User: A lone tryptophan sits in a helix at the binding site of my target, the primosomal replication protein PriB/PriC domain protein from Xanthomonadaceae.

The target sequence is: MPTPAQTMLEMYLAAEAAVLQGQSFRMGERQLNRADLAEIRAGRREWEAKVNMQARGGGRVSVSLADFRERE

The starting antibody Fv is: VH: QVQLVQSGAEVKKPGASVKVSCKAFGYSFRFYAIHWVRQAPGQGLEWVGWIIPRDGETRYAQKFQGRVTMTRDTSISTAYMELSRLRSDDTAVYYCARDPYFFDIHYLDYWGQGTMVTVSS VL: DIQMTQSPSSVSASVGDRVTIACQASQSISDKLNWYQQRPGKAPQLLIYKAYYLESGVPSRFSGSGSGTDFTLTINSLQPEDFATYYCQQYNSLPFTFGGGTKLEIK

What surrounds that tryptophan?

Reply: Target W47 lies against VH P100 and hydrogen-bonds to VH Y32, numbering each chain sequentially. The site also includes charged helical residues, such as target E46 and K50, and a strand carrying target R30. All structures and binding changes here are computational predictions, unconfirmed by measurement.

User: What happens in the first step, VH Y32F with VH H106F?

Reply: VH Y32 hydrogen-bonds to target E46 as well as W47, while VH H106 has no consistent contact. The pair ranks lower than the start, which remains the current lead. The variant cannot be placed reliably. Losing the tyrosine hydroxyl is a plausible cause, though the replacements are not tested separately.

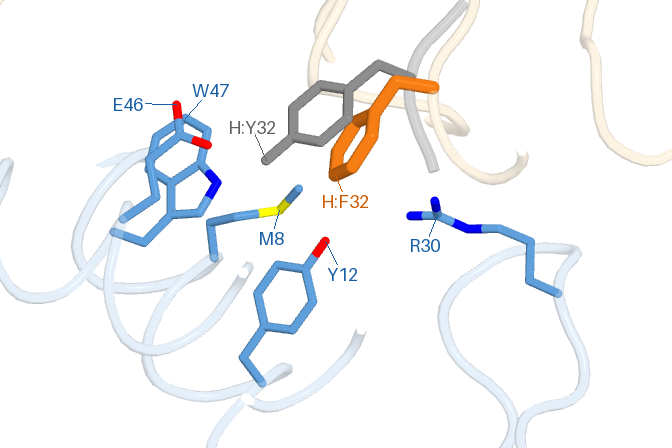
VH Y32F is overlaid on the earlier pose, with the old side chain gray, the new one orange, and target residues including E46 and W47 blue. Throughout, dashed lines are the polar contacts of just the one model drawn; some don't hold up in repeat predictions, and the text doesn't count them.

User: What about VH F31H and F102H, with VL Y53L and L54E?

Reply: VH F31 rests against target Y12, L32 and E39, and VH F102 against target T7 and M8. VL Y53 covers target T3 and P4, and the VL L54 backbone hydrogen-bonds to target Q54. Predicted affinity decreases, so the set is dropped. No dependable pose emerges, but the more polar histidines may suit these largely nonpolar patches poorly.

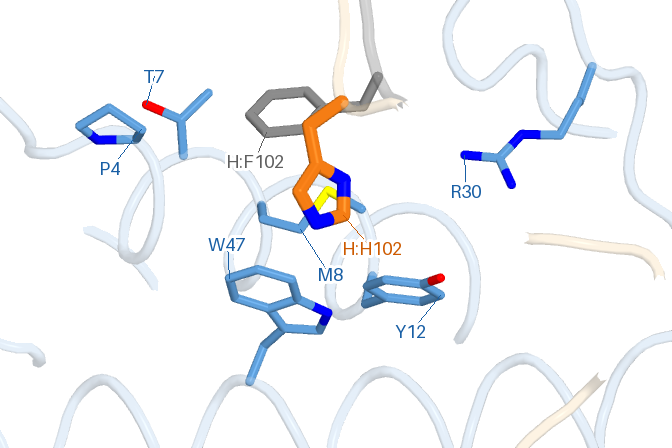
VH F102H is superimposed on the earlier pose near target T7, M8 and Y12.

User: How do VH M31 and VL T56 fare, the replacements F31M and S56T?

Reply: Besides its side-chain packing, VH F31 makes a backbone hydrogen bond to target R30. VL S56 only grazes target K50 and M53. This step brings a predicted gain and becomes the current lead. VH M31 keeps the old contacts, VL T56 settles against target M53, and VH Y101 gains a backbone hydrogen bond to target R30. Methionine's flexibility or threonine's extra methyl could improve the fit.

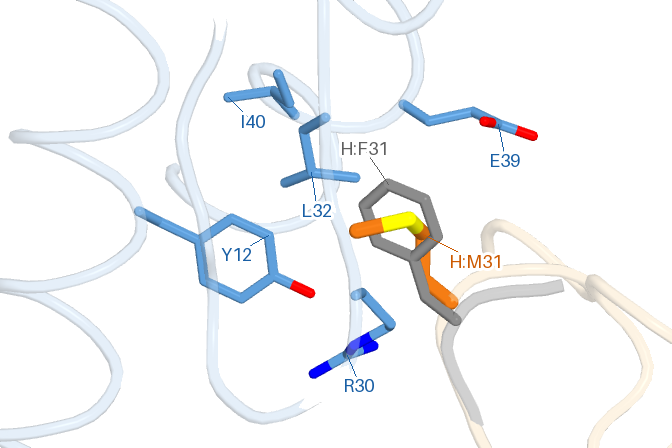
VH F31M is shown with target Y12, R30, L32 and E39.

User: And VH R98H, F102W and D109E, plus VL Y49K?

Reply: VH R98 and D109 form salt bridges with target E46 and K50, respectively. VH F102 touches target T7 and M8, while VL Y49 touches target P4 and hydrogen-bonds to target Q54. The combination underperforms in silico and is set aside. The pose shifts, VH W102 reaches target M8, Y12, M27, R30 and L32, and the other new residues make no stable contact. The added packing probably fails to repay the lost salt bridges.

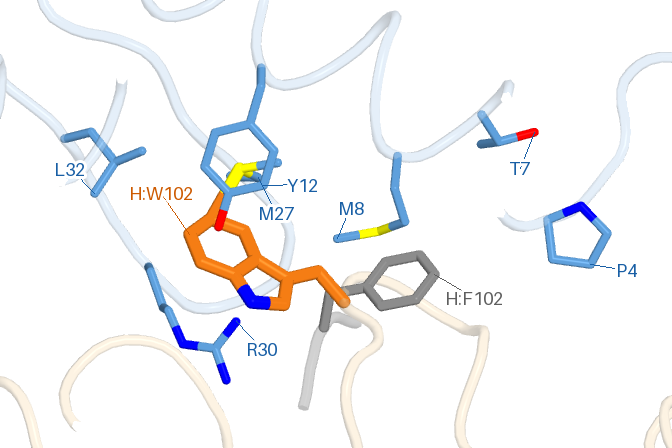
VH F102W appears among target M8, Y12, M27, R30 and L32.

User: What does VH Y101V with VL Y53H do?

Reply: VH Y101 hydrogen-bonds to target E29 and, through its backbone, to target R30. VL Y53 lies over target T3 and P4. The predicted loss is large, and the current lead stays. With no trustworthy pose, one can only suspect that smaller side chains cover these surfaces less well.

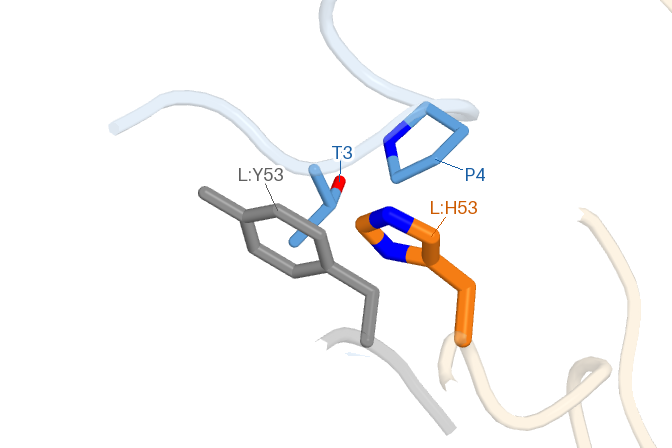
VL Y53H is drawn beside target T3 and P4.

User: And VH P100S alone?

Reply: VH P100 sits against target W47. The serine variant ranks far lower and is discarded. Its pose is uncertain, but this step isolates the position. Proline likely supplies both a nonpolar ring for the indole and a restraint on the CDR-H3 backbone, and serine offers neither.

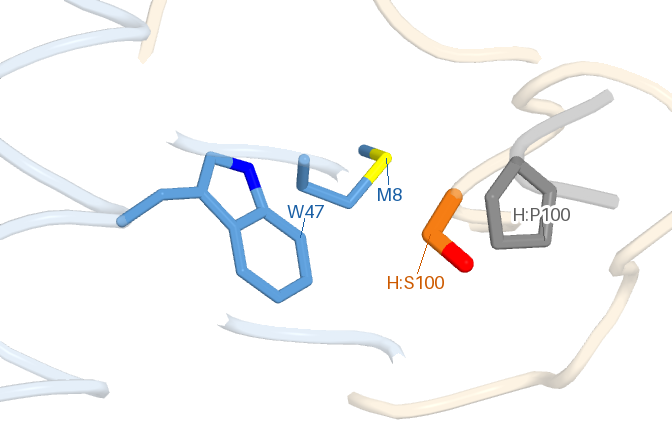
VH P100S is shown with target M8 and W47.

User: What follows from VH M31L, Y32F and F103P, with VL E55Q?

Reply: VH M31 contacts target Y12, L32 and E39, VH Y32 bonds to target E46 and W47, and VH F103 touches target M11 and G28. VL E55 forms a salt bridge with target K50. Predicted affinity decreases sharply, so none is kept. The binding arrangement is unresolved, though removing a hydroxyl and a charge could sacrifice polar anchors along the target helix.

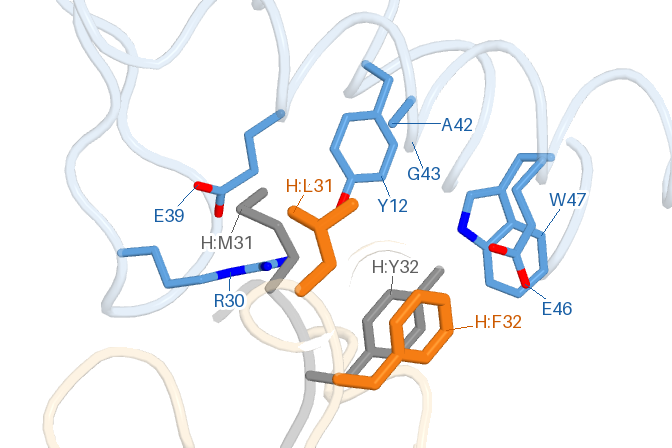
VH M31L and Y32F appear near target Y12, E39, E46 and W47.

User: What about VL Y49L?

Reply: This framework tyrosine touches target P4 and hydrogen-bonds to target Q54. The leucine variant outperforms the current lead in silico and takes its place. VL L49 still meets target P4, while VL T56 now hydrogen-bonds to target Q54. A smaller hydrophobic side chain seems sufficient when another residue supplies the polar contact.

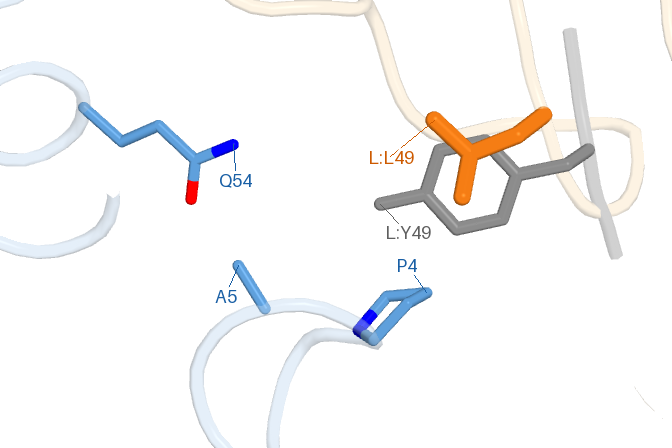
VL Y49L is drawn with target P4, A5 and Q54.

User: How about VH S28A, R54Y and F102Q, with VL Y52N?

Reply: VH S28 touches target E39. VH R54 lies against target R30, hydrogen-bonds to the target Q31 backbone and forms a salt bridge with target D36. VH F102 contacts target P4, T7 and M8, and VL Y52 has no lasting contact. The set ranks higher and becomes the current lead.

In a shifted pose, VH Y54 spreads over target R30, L32 and D36, hydrogen-bonding to D36 and the Q31 backbone. VH Q102 bonds to the target P4 backbone and touches target M8 and M11. VH A28 keeps its contact, VL N52 stays uninvolved, and VH Y32 gains packing against target W47. Broader coverage of the strand may help, but no single replacement can take the credit.

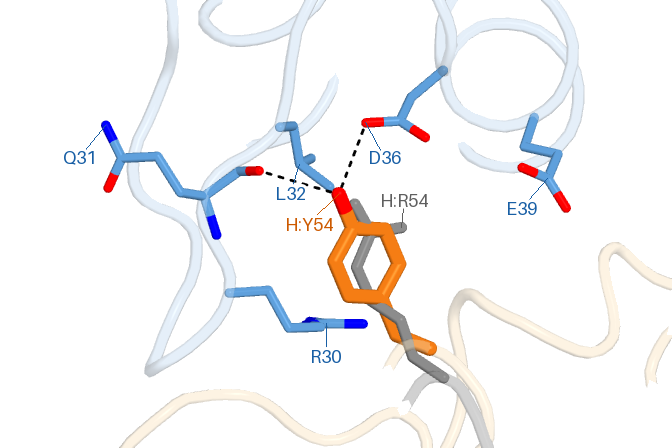
VH R54Y is shown beside target R30, Q31, L32 and D36.

User: What happens with VH A28T and Y32L?

Reply: VH A28 touches target E39, and VH Y32 engages target E46 and W47. The result is a large predicted loss, leaving the current lead in place. The pose moves, with VH T28 still on target E39 but VH L32 merely brushing target Y12 and R30. Losing tyrosine's ring and hydrogen bonds is the likelier cause.

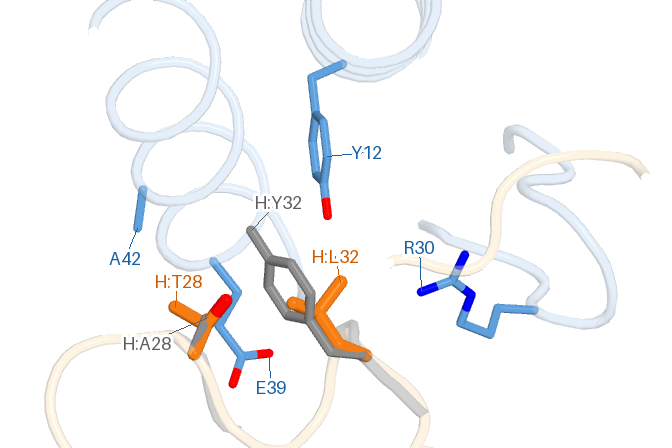
VH Y32L and A28T appear near target Y12, R30 and E39, with the old binder overlaid on the new pose.

User: And VH Y32F and Y101K, with VL Y53N and T56V?

Reply: VH Y32 bonds to target E46 and W47, and VH Y101 engages target R30. VL Y53 covers target T3 and P4, while VL T56 touches target M53 and bonds to target Q54. This variant ranks far lower and is dropped. It has no reliable pose, but phenylalanine and valine both lack the hydroxyls of the residues they replace, which may contribute.

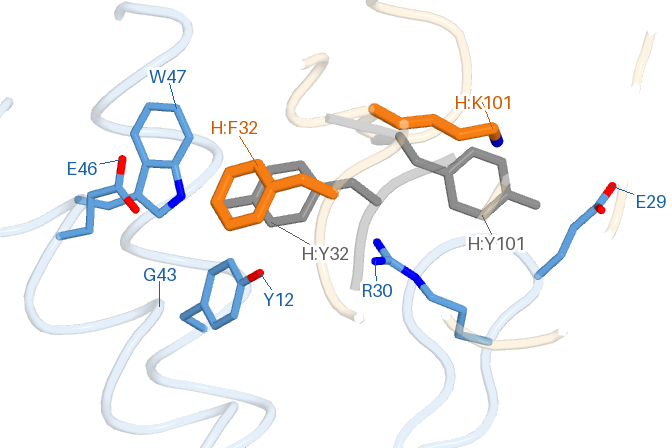
VH Y32F and Y101K are drawn with target E29, R30, E46 and W47.

User: What does VH P100M with VL E55Q give?

Reply: VH P100 meets target W47, and VL E55 pairs with target K50. The variant underperforms by a wide margin in silico and is not kept. No clear pose results. Losing proline could suffice, judging from VH P100S, so the cost of neutralizing VL E55 remains unknown.

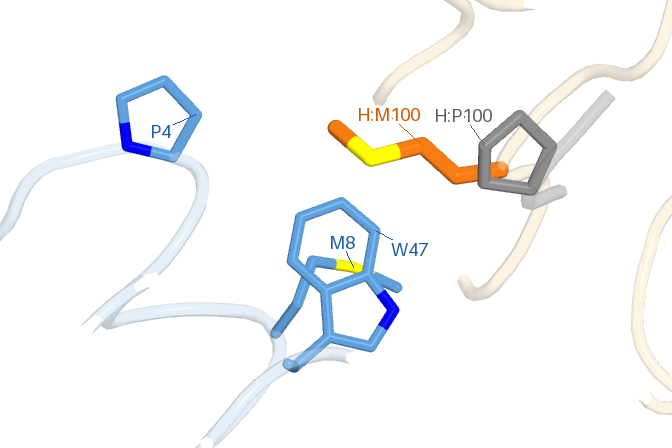
VH P100M is shown near target P4, M8 and W47.

User: And VH E57N?

Reply: VH E57 sits near target E29, another negative charge. Predicted affinity is essentially unchanged, so the glutamate stays. VH N57 makes no regular contact, suggesting that the repulsion it removes costs little.

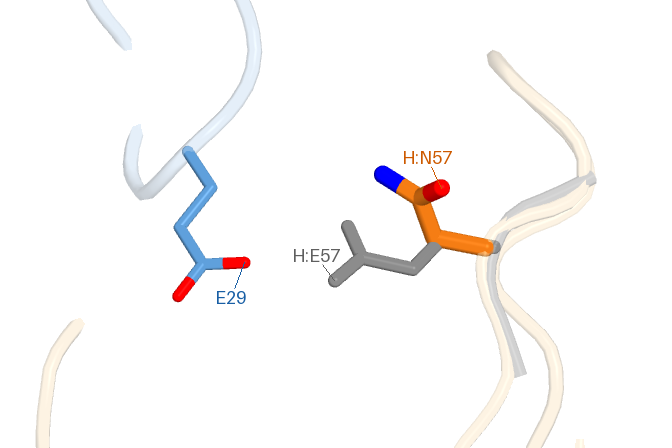
VH E57N appears with target E29.

User: What about VH Q102S?

Reply: VH Q102 bonds to the target P4 backbone and touches target M8 and M11. Serine ranks about level, and the current lead keeps glutamine. VH S102 retains only the target M11 contact, so glutamine's other interactions apparently add little overall.

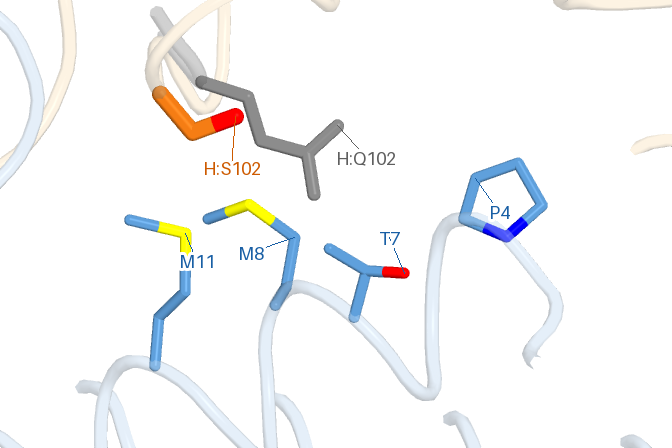
VH Q102S is drawn beside target P4, M8 and M11.

User: How do VH M31F, Y32F and D109E fare with VL Y53M?

Reply: VH M31 rests on target Y12, L32 and E39, and VH Y32 bonds to target E46 and W47. VH D109 now just skims target K50, and VL Y53 covers target T3 and P4. Predicted affinity decreases steeply, and the set is rejected. Without a credible pose the cause is unclear, although the VH Y32 hydroxyl is again missing.

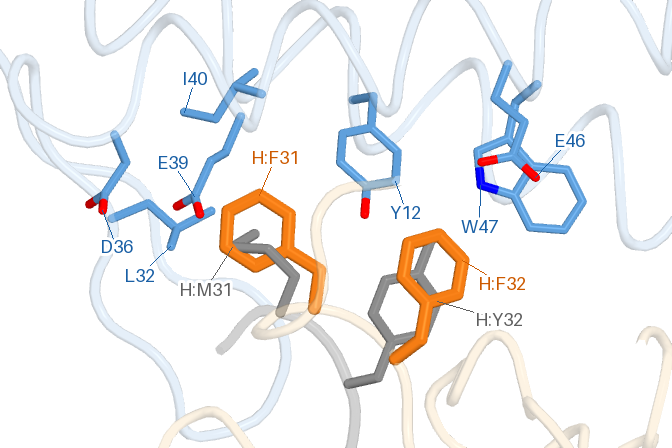
VH M31F and Y32F are shown among target Y12, L32, E39, E46 and W47.

User: And VH M31F with Y101F?

Reply: VH M31 contacts target Y12, L32 and E39, VH Y101 lies against target R30, and both backbones bond to that arginine. The pair ranks far lower and is not carried forward. VH F31 additionally reaches target M27 and I40, but VH F101 keeps only its backbone bond, and VH Y54 loses hold of target D36. The bulkier ring at VH 31 may disturb neighboring contacts, or the VH Y101 hydroxyl may matter.

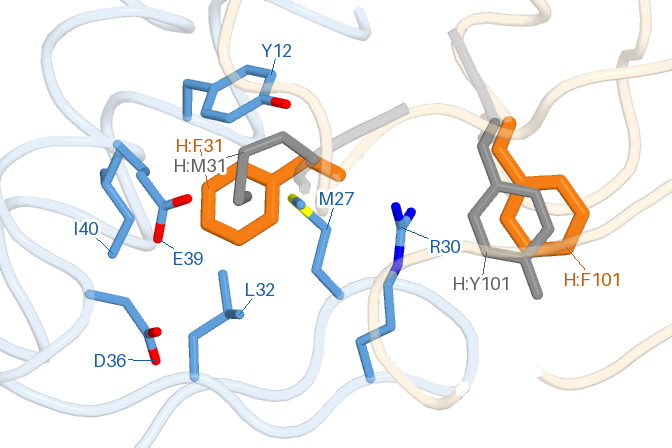
VH M31F and Y101F appear with target M27, R30, D36 and I40.

User: Which design is best overall?

Reply: It carries VH S28A, F31M, R54Y and F102Q, with VL Y49L, Y52N and S56T. It ranks far higher than the start, and its interface is predicted with confidence.

Its sequence is: VH: QVQLVQSGAEVKKPGASVKVSCKAFGYAFRMYAIHWVRQAPGQGLEWVGWIIPYDGETRYAQKFQGRVTMTRDTSISTAYMELSRLRSDDTAVYYCARDPYQFDIHYLDYWGQGTMVTVSS VL: DIQMTQSPSSVSASVGDRVTIACQASQSISDKLNWYQQRPGKAPQLLILKANYLETGVPSRFSGSGSGTDFTLTINSLQPEDFATYYCQQYNSLPFTFGGGTKLEIK

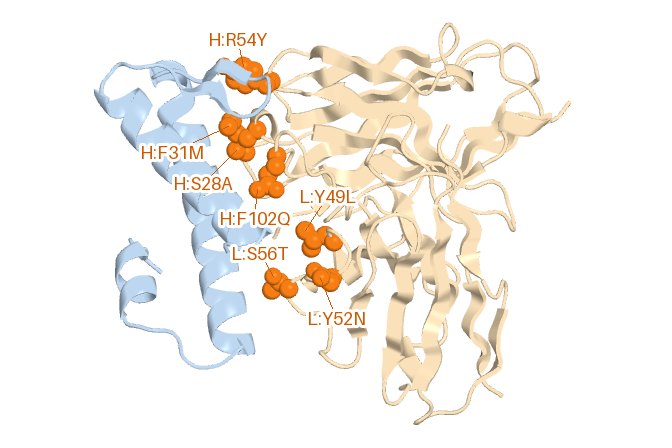
The whole final complex shows the target in pale blue, the binder in pale orange, and side chains that differ from the start as orange spheres.

User: What does this target want from a binder?

Reply: Around target W47, the predictions favor proline at VH 100, the best-isolated requirement, and tyrosine at VH 32. Every variant lacking that tyrosine ranks lower, though always alongside other replacements. The favored design also matches charges, setting VH R30 against target D36 and E39, VH R98 against target E46, and VL E55 against target K50.

Near the target R30 strand, the predictions favor flexible methionine at VH 31 and tyrosines at VH 54 and 101, on evidence from combined replacements. Target P4 takes nonpolar cover from VL L49, VL Y53 and VH I105, while VL T56 offers packing and a hydrogen bond at target M53 and Q54. VH 57 tolerates asparagine, and VH 102 accepts glutamine or serine.

The predictions argue against replacing VH P100, stripping hydrogen-bonding groups without a substitute partner, or trading salt bridges for bulk. A larger ring can touch more of this target while the design still ranks lower.